# Reading a Helical Binding Site Through Single Mutations

A phenylalanine sits exposed on the long C-terminal helix of this target, and much of the starting binder was modelled gathering around it. The target is an SRPBCC family protein from Bacteria, a family known for folds that enclose a greasy pocket. The binder is a 77-residue minibinder made of short helices and connecting loops. Every pose and every effect on binding described here was computed from modelled structures; none has been tested in the laboratory.

Target sequence: MLLKLTIEIAAPLDAVWNKMVDWESQGSWMLATDVVVERKTEGLGTKIAAFTGLFPKRKLFGILDTMEVNLWQPPTRCDVIHTGRWLRGSGTFELHQISPTLTRFNWSEDLAGWYLPFIAPSLLFGVKLSLSRFAASF

Starting binder sequence: LAYFDSLSPEARREFLRSPAGVAVARARILFGPDEAFDRFLNDDDFAPLYPGIPVRVDLDEETRRELREAMRAIRRQ

In silico complex, binder last:
């Protein structure tokens, strides 16, 4: 199942990239999510754990999404593989410079699972709200 | 759910800043009329969250059909 979202952000490309790849800061703009970097590298091979739920910092009543960076092309593209129990597949974050002060952010997910049609509407709602918060944070 | 539909764009933005408003909006997408899900996908219901910052959702027709069928199955239960 392929999910794609696009947003245009009133900020320079490098500013968007630096904030996007500051993985542990994502909890400030993601809905009900705590993010921990389990293994930090220069980029490629970085392992990230994101927990979304009622008590994200205690990892209670929610879903754990574990990811590994498998493509690292700063400042324009980063791909991840979802390695968790419930979310499996790949994700892509692409940035395109529209102008010196305007950046397009393409977020795509290619996820596998028979249950995805039942959770995808809720997931899309959460991501859509989170991307709006991300763009507003500049 | 009917309350959310009666709100002005500014009132919807204020409501969606609260946890209760987020829960109601999400429930409307999952358990409301079929048109609510289609409007959500086209960004009309959430366009005014942050004016000038629309989030576009790009799904192919097969995926859109799968999501509609799953939502109808949930609503039948």
């Amino acid at each position: 199942m392929l999910l794609k979202l696009t947003i245009e952000i009133a900020a320079p490309l490098d500013a968007v990239w630096n904030k996007m790849v500051d993985w542990e800061s994502q909890g400030s703009w993601m809905l009900a999510t705590d993010v921990v970097v389990e293994r930090k590298t220069e980029g490629l091979g970085t392992k990230i754990a994101a927990f979304t739920g009622l008590f994200p910092k205690r990892k209670l009543f929610g879903i754990l999404d574990t990811m590994e960076v498998n493509l690292w092309q700063p400042p324009t593209r980063c791909d991840v593989i979802h390695t968790g129990r419930w979310l499996r597949g790949s994700g892509t974050f692409e940035l395109h410079q529209i102008s010196p002060t305007l950046t397009r952010f393409n977020w795509s997910e290619d996820l596998a699972g028979w249950y995805l049609p039942f959770i995808a509407p809720s997931l899309l709602f959460g991501v859509k709200l989170s991307l709006s918060r991300f763009a507003a944070s500049f | 759910l009917a309350y959310f539909d009666s709100l002005s764009p500014e009132a919807r933005r204020e409501f969606l800043r609260s946890p209760a408003g987020v829960a109601v909006a999400r429930a409307r997408i999952l358990f409301g009329p079929d048109e609510a899900f289609d409007r959500f996908l086209n960004d009309d219901d959430f366009a005014p969250l942050y004016p000038g910052i629309p989030v576009r959702v790009d799904l192919d027709e097969e995926t859109r059909r799968e999501l509609r069928e799953a939502m109808r199955a949930i609503r039948r239960q």

That phenylalanine is F125 of the target. In the starting model it touched the binder's V22, A25, R26, I29, F40 and F46. Nearby on the target lay F118, P121, L124 and K128, and beyond them an edge strand running through L3, L5 and I7. The binder's helix 5 covered the start of the target helix, while its long loop, roughly residues 43 to 59, followed the edge strand. Each variant below was compared with the current lead, meaning the best design up to that point.

## Helix 4 and the binder's first residue

In silico, F40T was expected to raise affinity for the target, and it became the current lead. F40, on helix 4 of the binder, had lain against the target's L124, F125 and K128. T40 kept only F125, along with the hydrogen bond from its own backbone to K128. Elsewhere, A25, R26 and I29 lost their contact with F125, while L1 reached F118 and both Y3 and F4 reached W114. The new contacts at the binder's N-terminal end may have repaid the loss, though the model does not prove it.

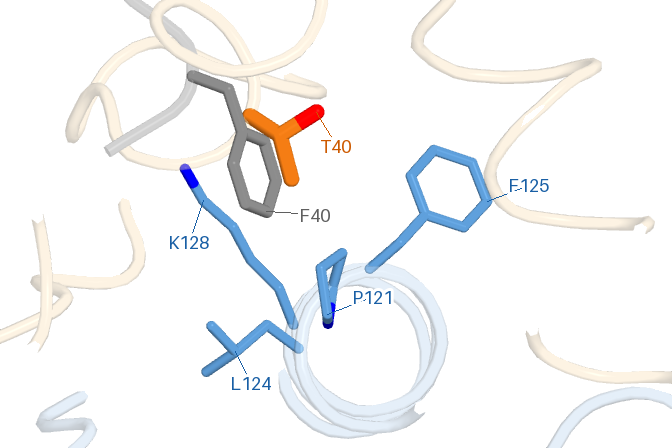
F40T on the binder, with the old side chain in gray, the new one in orange and the target's P121, L124, F125 and K128 in blue. These views use one predicted model apiece and draw its polar contacts as dashes; the text follows the consensus of the predictions, so the two can differ.

Now, when it came to L1F, binding to the target was predicted to get worse, so L1 was kept. L1 sat in the loop leading into helix 1 and touched the target's F118. F1 touched F118 and P117 as well, and the binder's V55 gained S132. More contact did not mean better predicted binding here; perhaps the larger ring was simply too bulky for the spot.

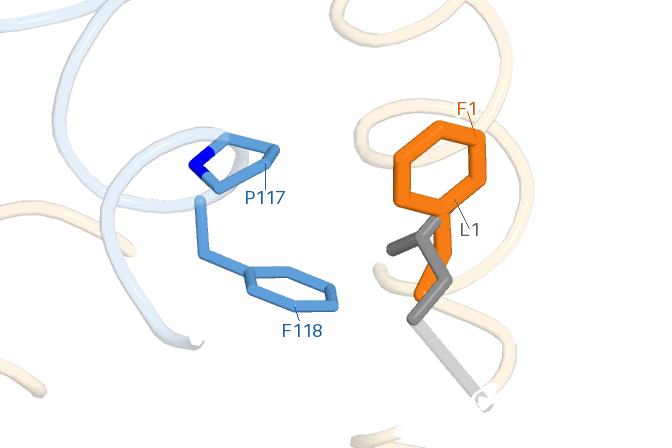
L1F on the binder, beside P117 and F118 of the target.

## Helix 3 and the loop after helix 4

Outcome of A23V: the mutation was predicted to leave the complex with the target about as it was, and the lead did not change. A23, on helix 3, touched the target's I119, and its backbone hydrogen-bonded to S122. V23 preserved both and added I63, while the binder's M71 picked up F118. The extra hydrophobic surface was small, which may be why the prediction hardly moved.

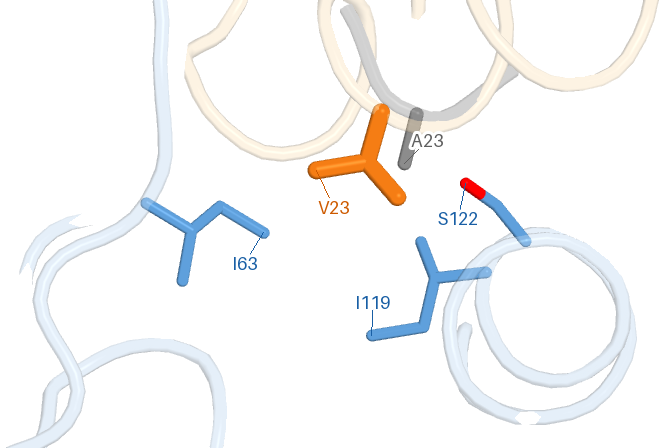
A23V on the binder, with I63, I119 and S122 of the target.

In silico, D43N was not expected to alter affinity for the target appreciably, and D43 stayed. This loop residue had formed a salt bridge with the target's K128 in the starting design, but in the current lead it came only marginally close to that lysine. N43 did the same without the negative charge. Y50 lost its contact with A136. With so little contact at stake, removing the charge plausibly cost little.

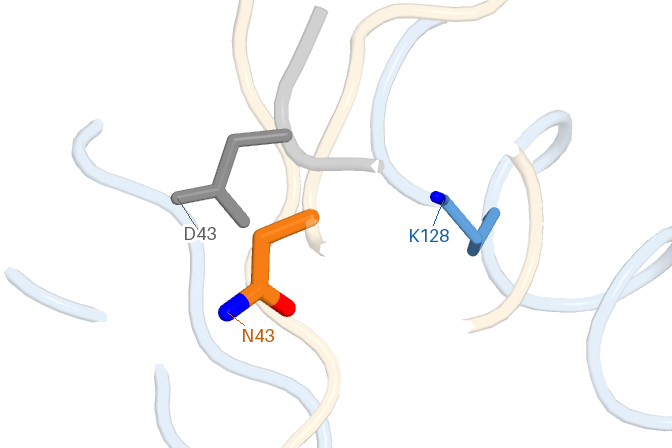
D43N on the binder, near K128 of the target.

## The edge-strand segment and helix 5

Now, when it came to L59I, binding to the target was predicted to get much worse, and the mutation was dropped. L59, at the end of the long loop, had rested against the target's L3. With I59, the model could no longer place the binder with any certainty. Leucine and isoleucine match in size and polarity, so the contacts do not explain so large a drop.

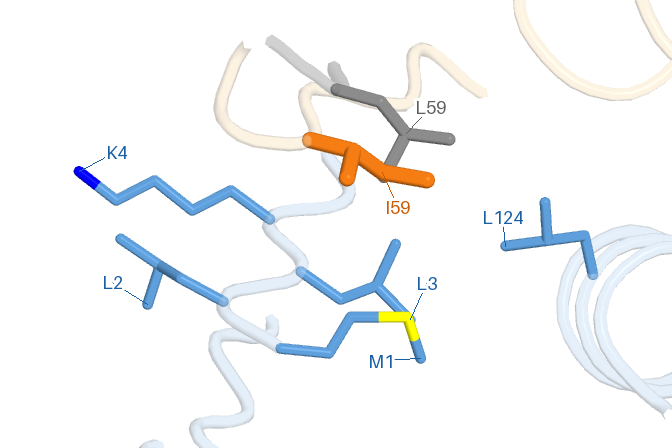
L59I on the binder, facing M1, L2, L3, K4 and L124 of the target.

Outcome of I74F: the mutation was predicted to destabilize the complex with the target severely, so I74 remained. I74, near the end of helix 5, had touched the target's F118. F74 left no dependable predicted placement. Its ring is larger than the isoleucine side chain, and a lack of room beside F118 is one possible reason.

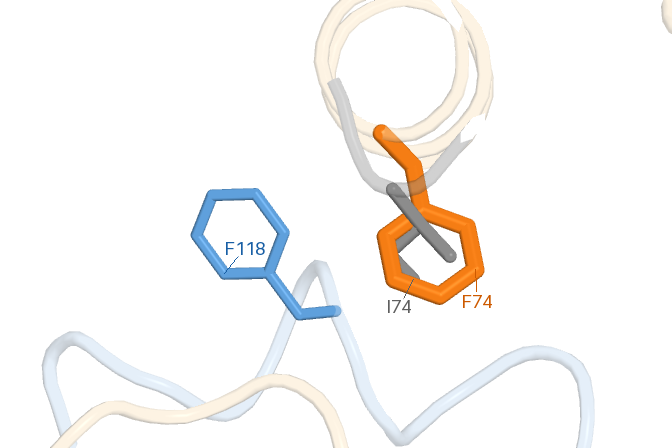
I74F on the binder, beside F118 of the target.

## Helix 3 and helix 1 around the aromatic patch

In silico, A27D was expected to lower affinity for the target sharply, and it was not carried forward. A27, on helix 3, made only slight contact with the target's P121 and S122. The variant had no reliable modelled pose. The likeliest reason is charge: aspartate brought a negative group into a largely hydrophobic region, where it would be costly to shield from water.

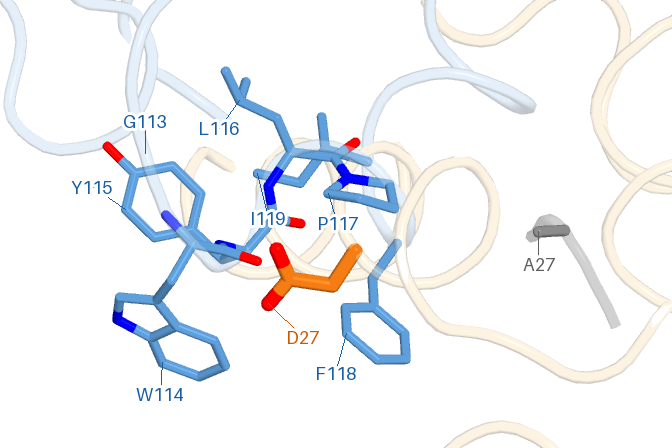
A27D, with the variant laid onto the earlier design's pose, near G113, W114, Y115, L116, P117, F118 and I119 of the target.

Now, when it came to Y3F, binding to the target was predicted to stay about where it was, and Y3 was retained. On helix 1, Y3 touched the target's W114, and F3 did too. Elsewhere, I53 gained a backbone hydrogen bond to S132 and V55 gained contact with S132, while Y50 lost A136. The aromatic ring was common to both side chains, so the hydroxyl was probably of little importance.

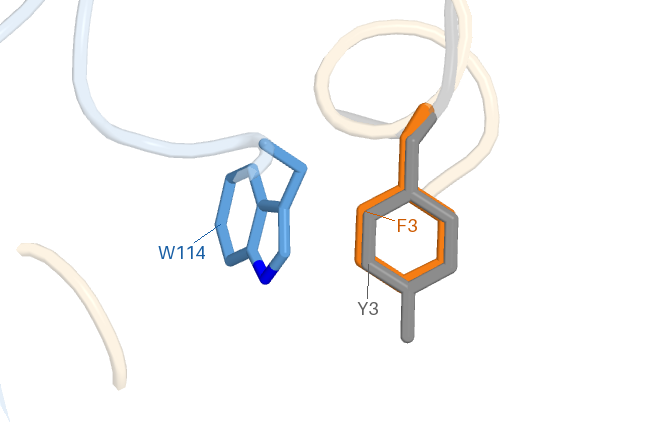
Y3F on the binder, beside W114 of the target.

Outcome of A23L: the mutation was predicted to stabilize the complex with the target, and it became the current lead. A23 had touched only I119, besides its backbone hydrogen bond to S122. L23 kept both and also reached I63, S122 and L123. The side chain of R26 gained a hydrogen bond to the backbone of S122, L41 reached L124, and a backbone hydrogen bond to K128 passed from N42 to D43. Compared with V23, tried on the same lead, leucine's greater reach probably covered more of the hydrophobic surface.

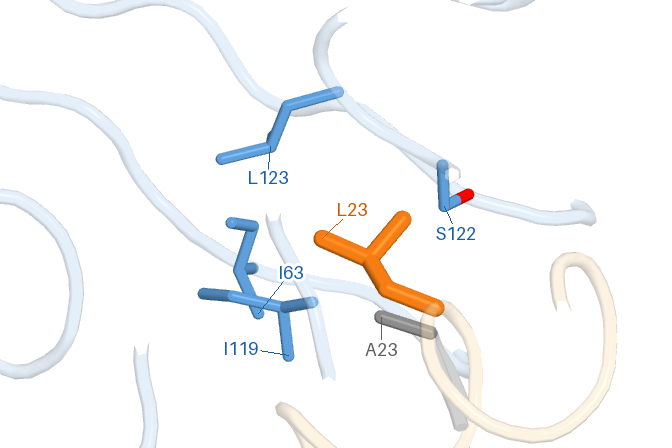
A23L on the binder, with I63, I119, S122 and L123 of the target.

## The loop at position 47 and helix 1

In silico, A47P was expected to raise affinity for the target, and it was carried forward as the new lead. A47, in the long loop, had no lasting contact with the target. P47 lay against F125, although V57 lost L124 and M71 lost F118. Proline's larger nonpolar surface against that phenylalanine is a reasonable explanation for the gain.

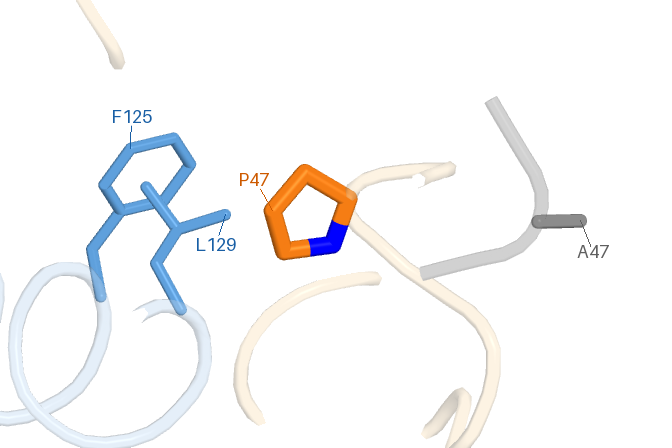
A47P, with the old binder laid onto the new pose, near F125 and L129 of the target.

Now, when it came to F4Y, binding to the target was predicted to stay roughly level, and F4 was kept. This helix 1 residue touched the target's W114 and F118, and Y4 touched the same pair. R26 also gained contact with S122. Both rings are aromatic and similar in size, which fits the flat result.

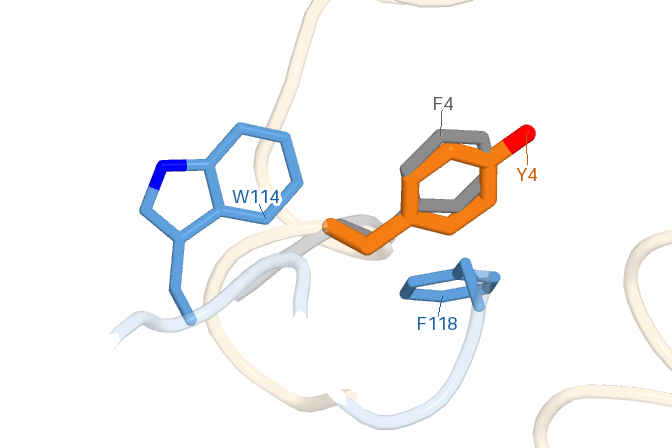
F4Y on the binder, between W114 and F118 of the target.

## Helix 5 and helix 4

Outcome of A70R: the mutation was predicted to destabilize the complex with the target severely, and it was discarded. A70, on helix 5, fitted against the target's P117 and F118. With R70 the model found no trustworthy placement. A long, positively charged side chain was probably a poor match for a spot that had held a small one against two nonpolar residues.

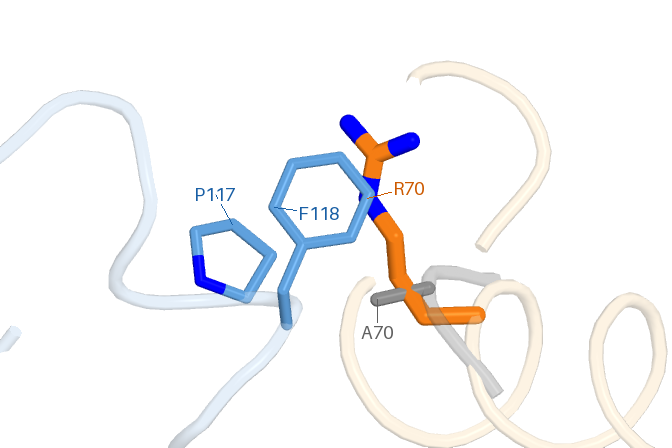
A70R on the binder, facing P117 and F118 of the target.

In silico, R39D was expected to lower affinity for the target, so R39 was kept. R39, on helix 4, came only distantly near K128, and D39 had no stable contact at all. R26 gained a hydrogen bond to S122, but F31 lost its contact with F125. Aspartate's charge is opposite to that of K128, yet no salt bridge appeared. The lost F31 contact is the only visible cost, and it may not be the whole story.

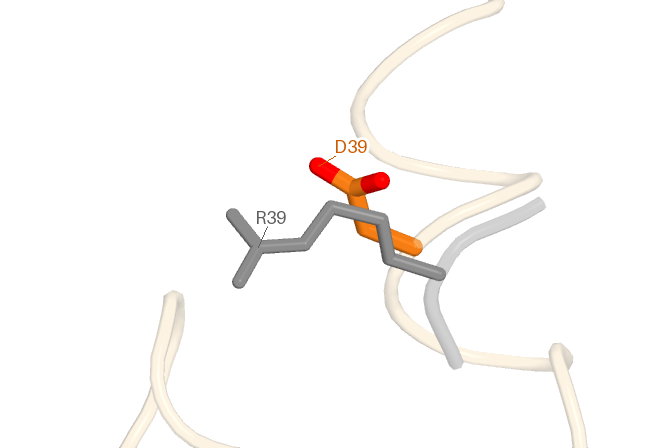
R39D on the binder, at a position with no target residue close enough to be drawn.

Now, when it came to T40F, binding to the target was predicted to get better, and the mutation entered the current lead. It restored the original residue on helix 4, but in a binder that now carried L23 and P47. T40 had touched F125; F40 touched L124, F125 and K128, and the backbone hydrogen bond to K128 remained. R26 gained a hydrogen bond to S122 and E66 gained M1, while V57 lost L5. The broad aromatic ring offered more hydrophobic contact. Since the reverse change had also been favored earlier, the preference at this position seems to depend on the rest of the binder.

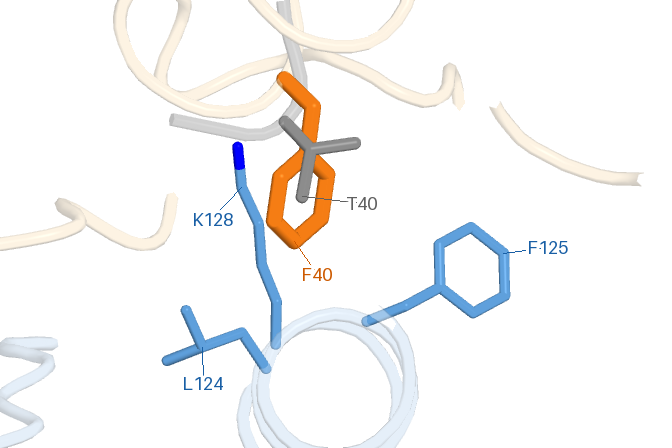
T40F on the binder, with L124, F125 and K128 of the target.

## Helix 1 again, and the loop along the edge strand

Outcome of F4Y, retried on the new lead: the mutation was predicted to leave the complex with the target about unchanged, and F4 stayed. Y4 again met the target's W114 and F118, just as F4 did, and no other contact shifted. The added hydroxyl found no visible partner on the target, which may be why it made no difference.

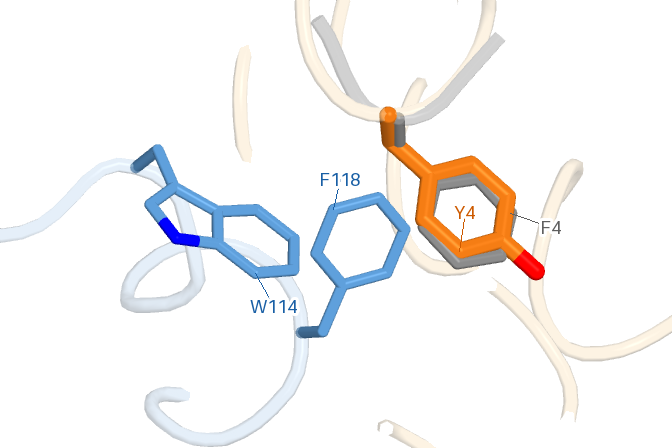
F4Y on the binder in the later lead, with W114 and F118 of the target.

In silico, P54R was not expected to alter affinity for the target noticeably, and P54 was retained. This loop residue sat at the fringe of the target's T6 and I7; R54 was equally peripheral, with E8 added to its neighbors. Y50 gained S132, R133 and A136, while I53 lost its contact with I7 and its backbone hydrogen bond to S132. These gains and losses may have roughly cancelled.

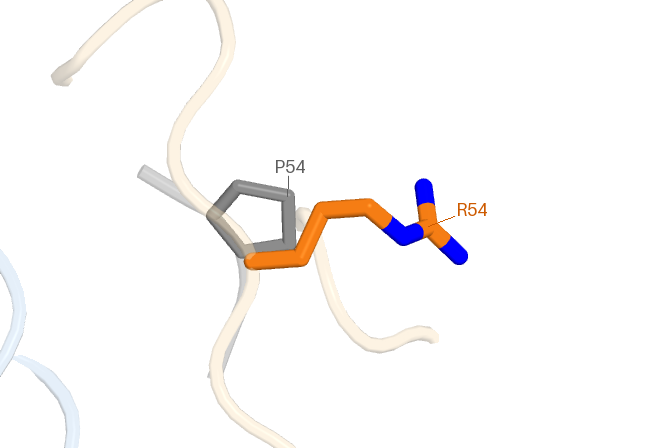
P54R on the binder, at a position with no target residue close enough to be drawn.

## Helix 3 between S122 and F118

Now, when it came to R26F, binding to the target was predicted to stay about the same, and R26 was kept. The side chain of R26 had hydrogen-bonded to S122, including its backbone. F26 gave that up and lay against F125 instead. Polar contact was thus exchanged for hydrophobic contact, and the two may have been worth about the same.

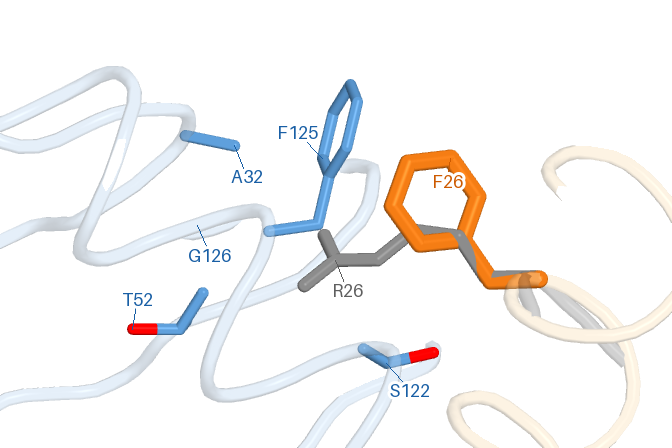
R26F on the binder, near A32, T52, S122, F125 and G126 of the target.

Outcome of V24A: the mutation was predicted to destabilize the complex with the target, so V24 stayed. V24 touched the target's F118, and A24 still did, with less nonpolar surface to offer. Elsewhere, L7 lost W114, F15 lost W86 and L23 lost L123, while L67 gained P121. The smaller side chain probably weakened the hydrophobic contact.

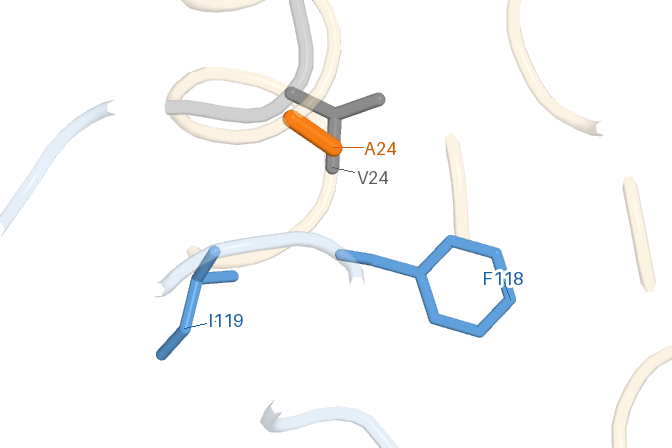
V24A on the binder, with F118 and I119 of the target.

## The finished interface

The best design overall carried A23L and A47P relative to the start, with F40 back in its original form. It was predicted to bind far better than the starting design, in a confidently modelled pose.

Final binder sequence: LAYFDSLSPEARREFLRSPAGVLVARARILFGPDEAFDRFLNDDDFPPLYPGIPVRVDLDEETRRELREAMRAIRRQ

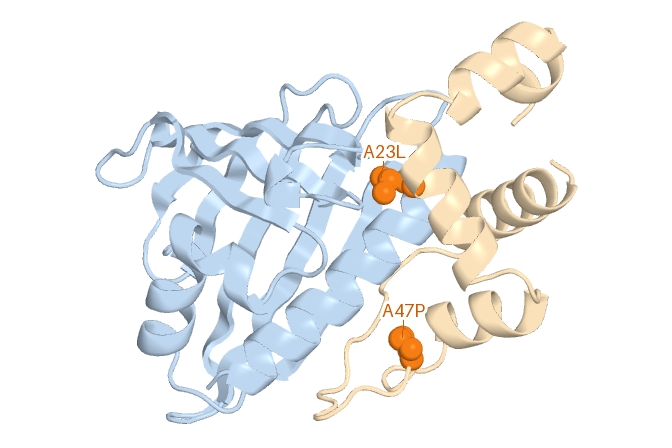
The whole final complex, with the target in pale blue, the binder in pale orange and the side chains that differ from the start as orange spheres.

## What this target wants from a binder

The predictions favored a broad nonpolar surface laid along the target helix from W114 to L129. On the binder's helix 3, position 23 did best with leucine, which covered I63, I119 and L123; valine offered no clear advantage over alanine. Position 24 favored valine over alanine against F118. In the loop, proline at 47 was preferred to alanine, beside F125.

Aromatic residues suited positions 3 and 4, facing W114, and tyrosine and phenylalanine were nearly interchangeable there. At position 40, phenylalanine was favored in the final setting, but threonine had been favored in the original one, so that choice should be retested whenever its surroundings change.

Fit mattered as much as greasiness. The predictions favored leucine at 59, isoleucine at 74, a small alanine at 70 and leucine rather than phenylalanine at position 1. They warned strongly against aspartate at 27 and arginine at 70, and more mildly against aspartate at 39. Positions 26, 43 and 54 tolerated the single substitution tried at each, which makes them reasonable places to adjust other properties. The general lesson the models support is to fill the hydrophobic surface around F118 and F125 with side chains of the right size, and to keep new charges out of its center.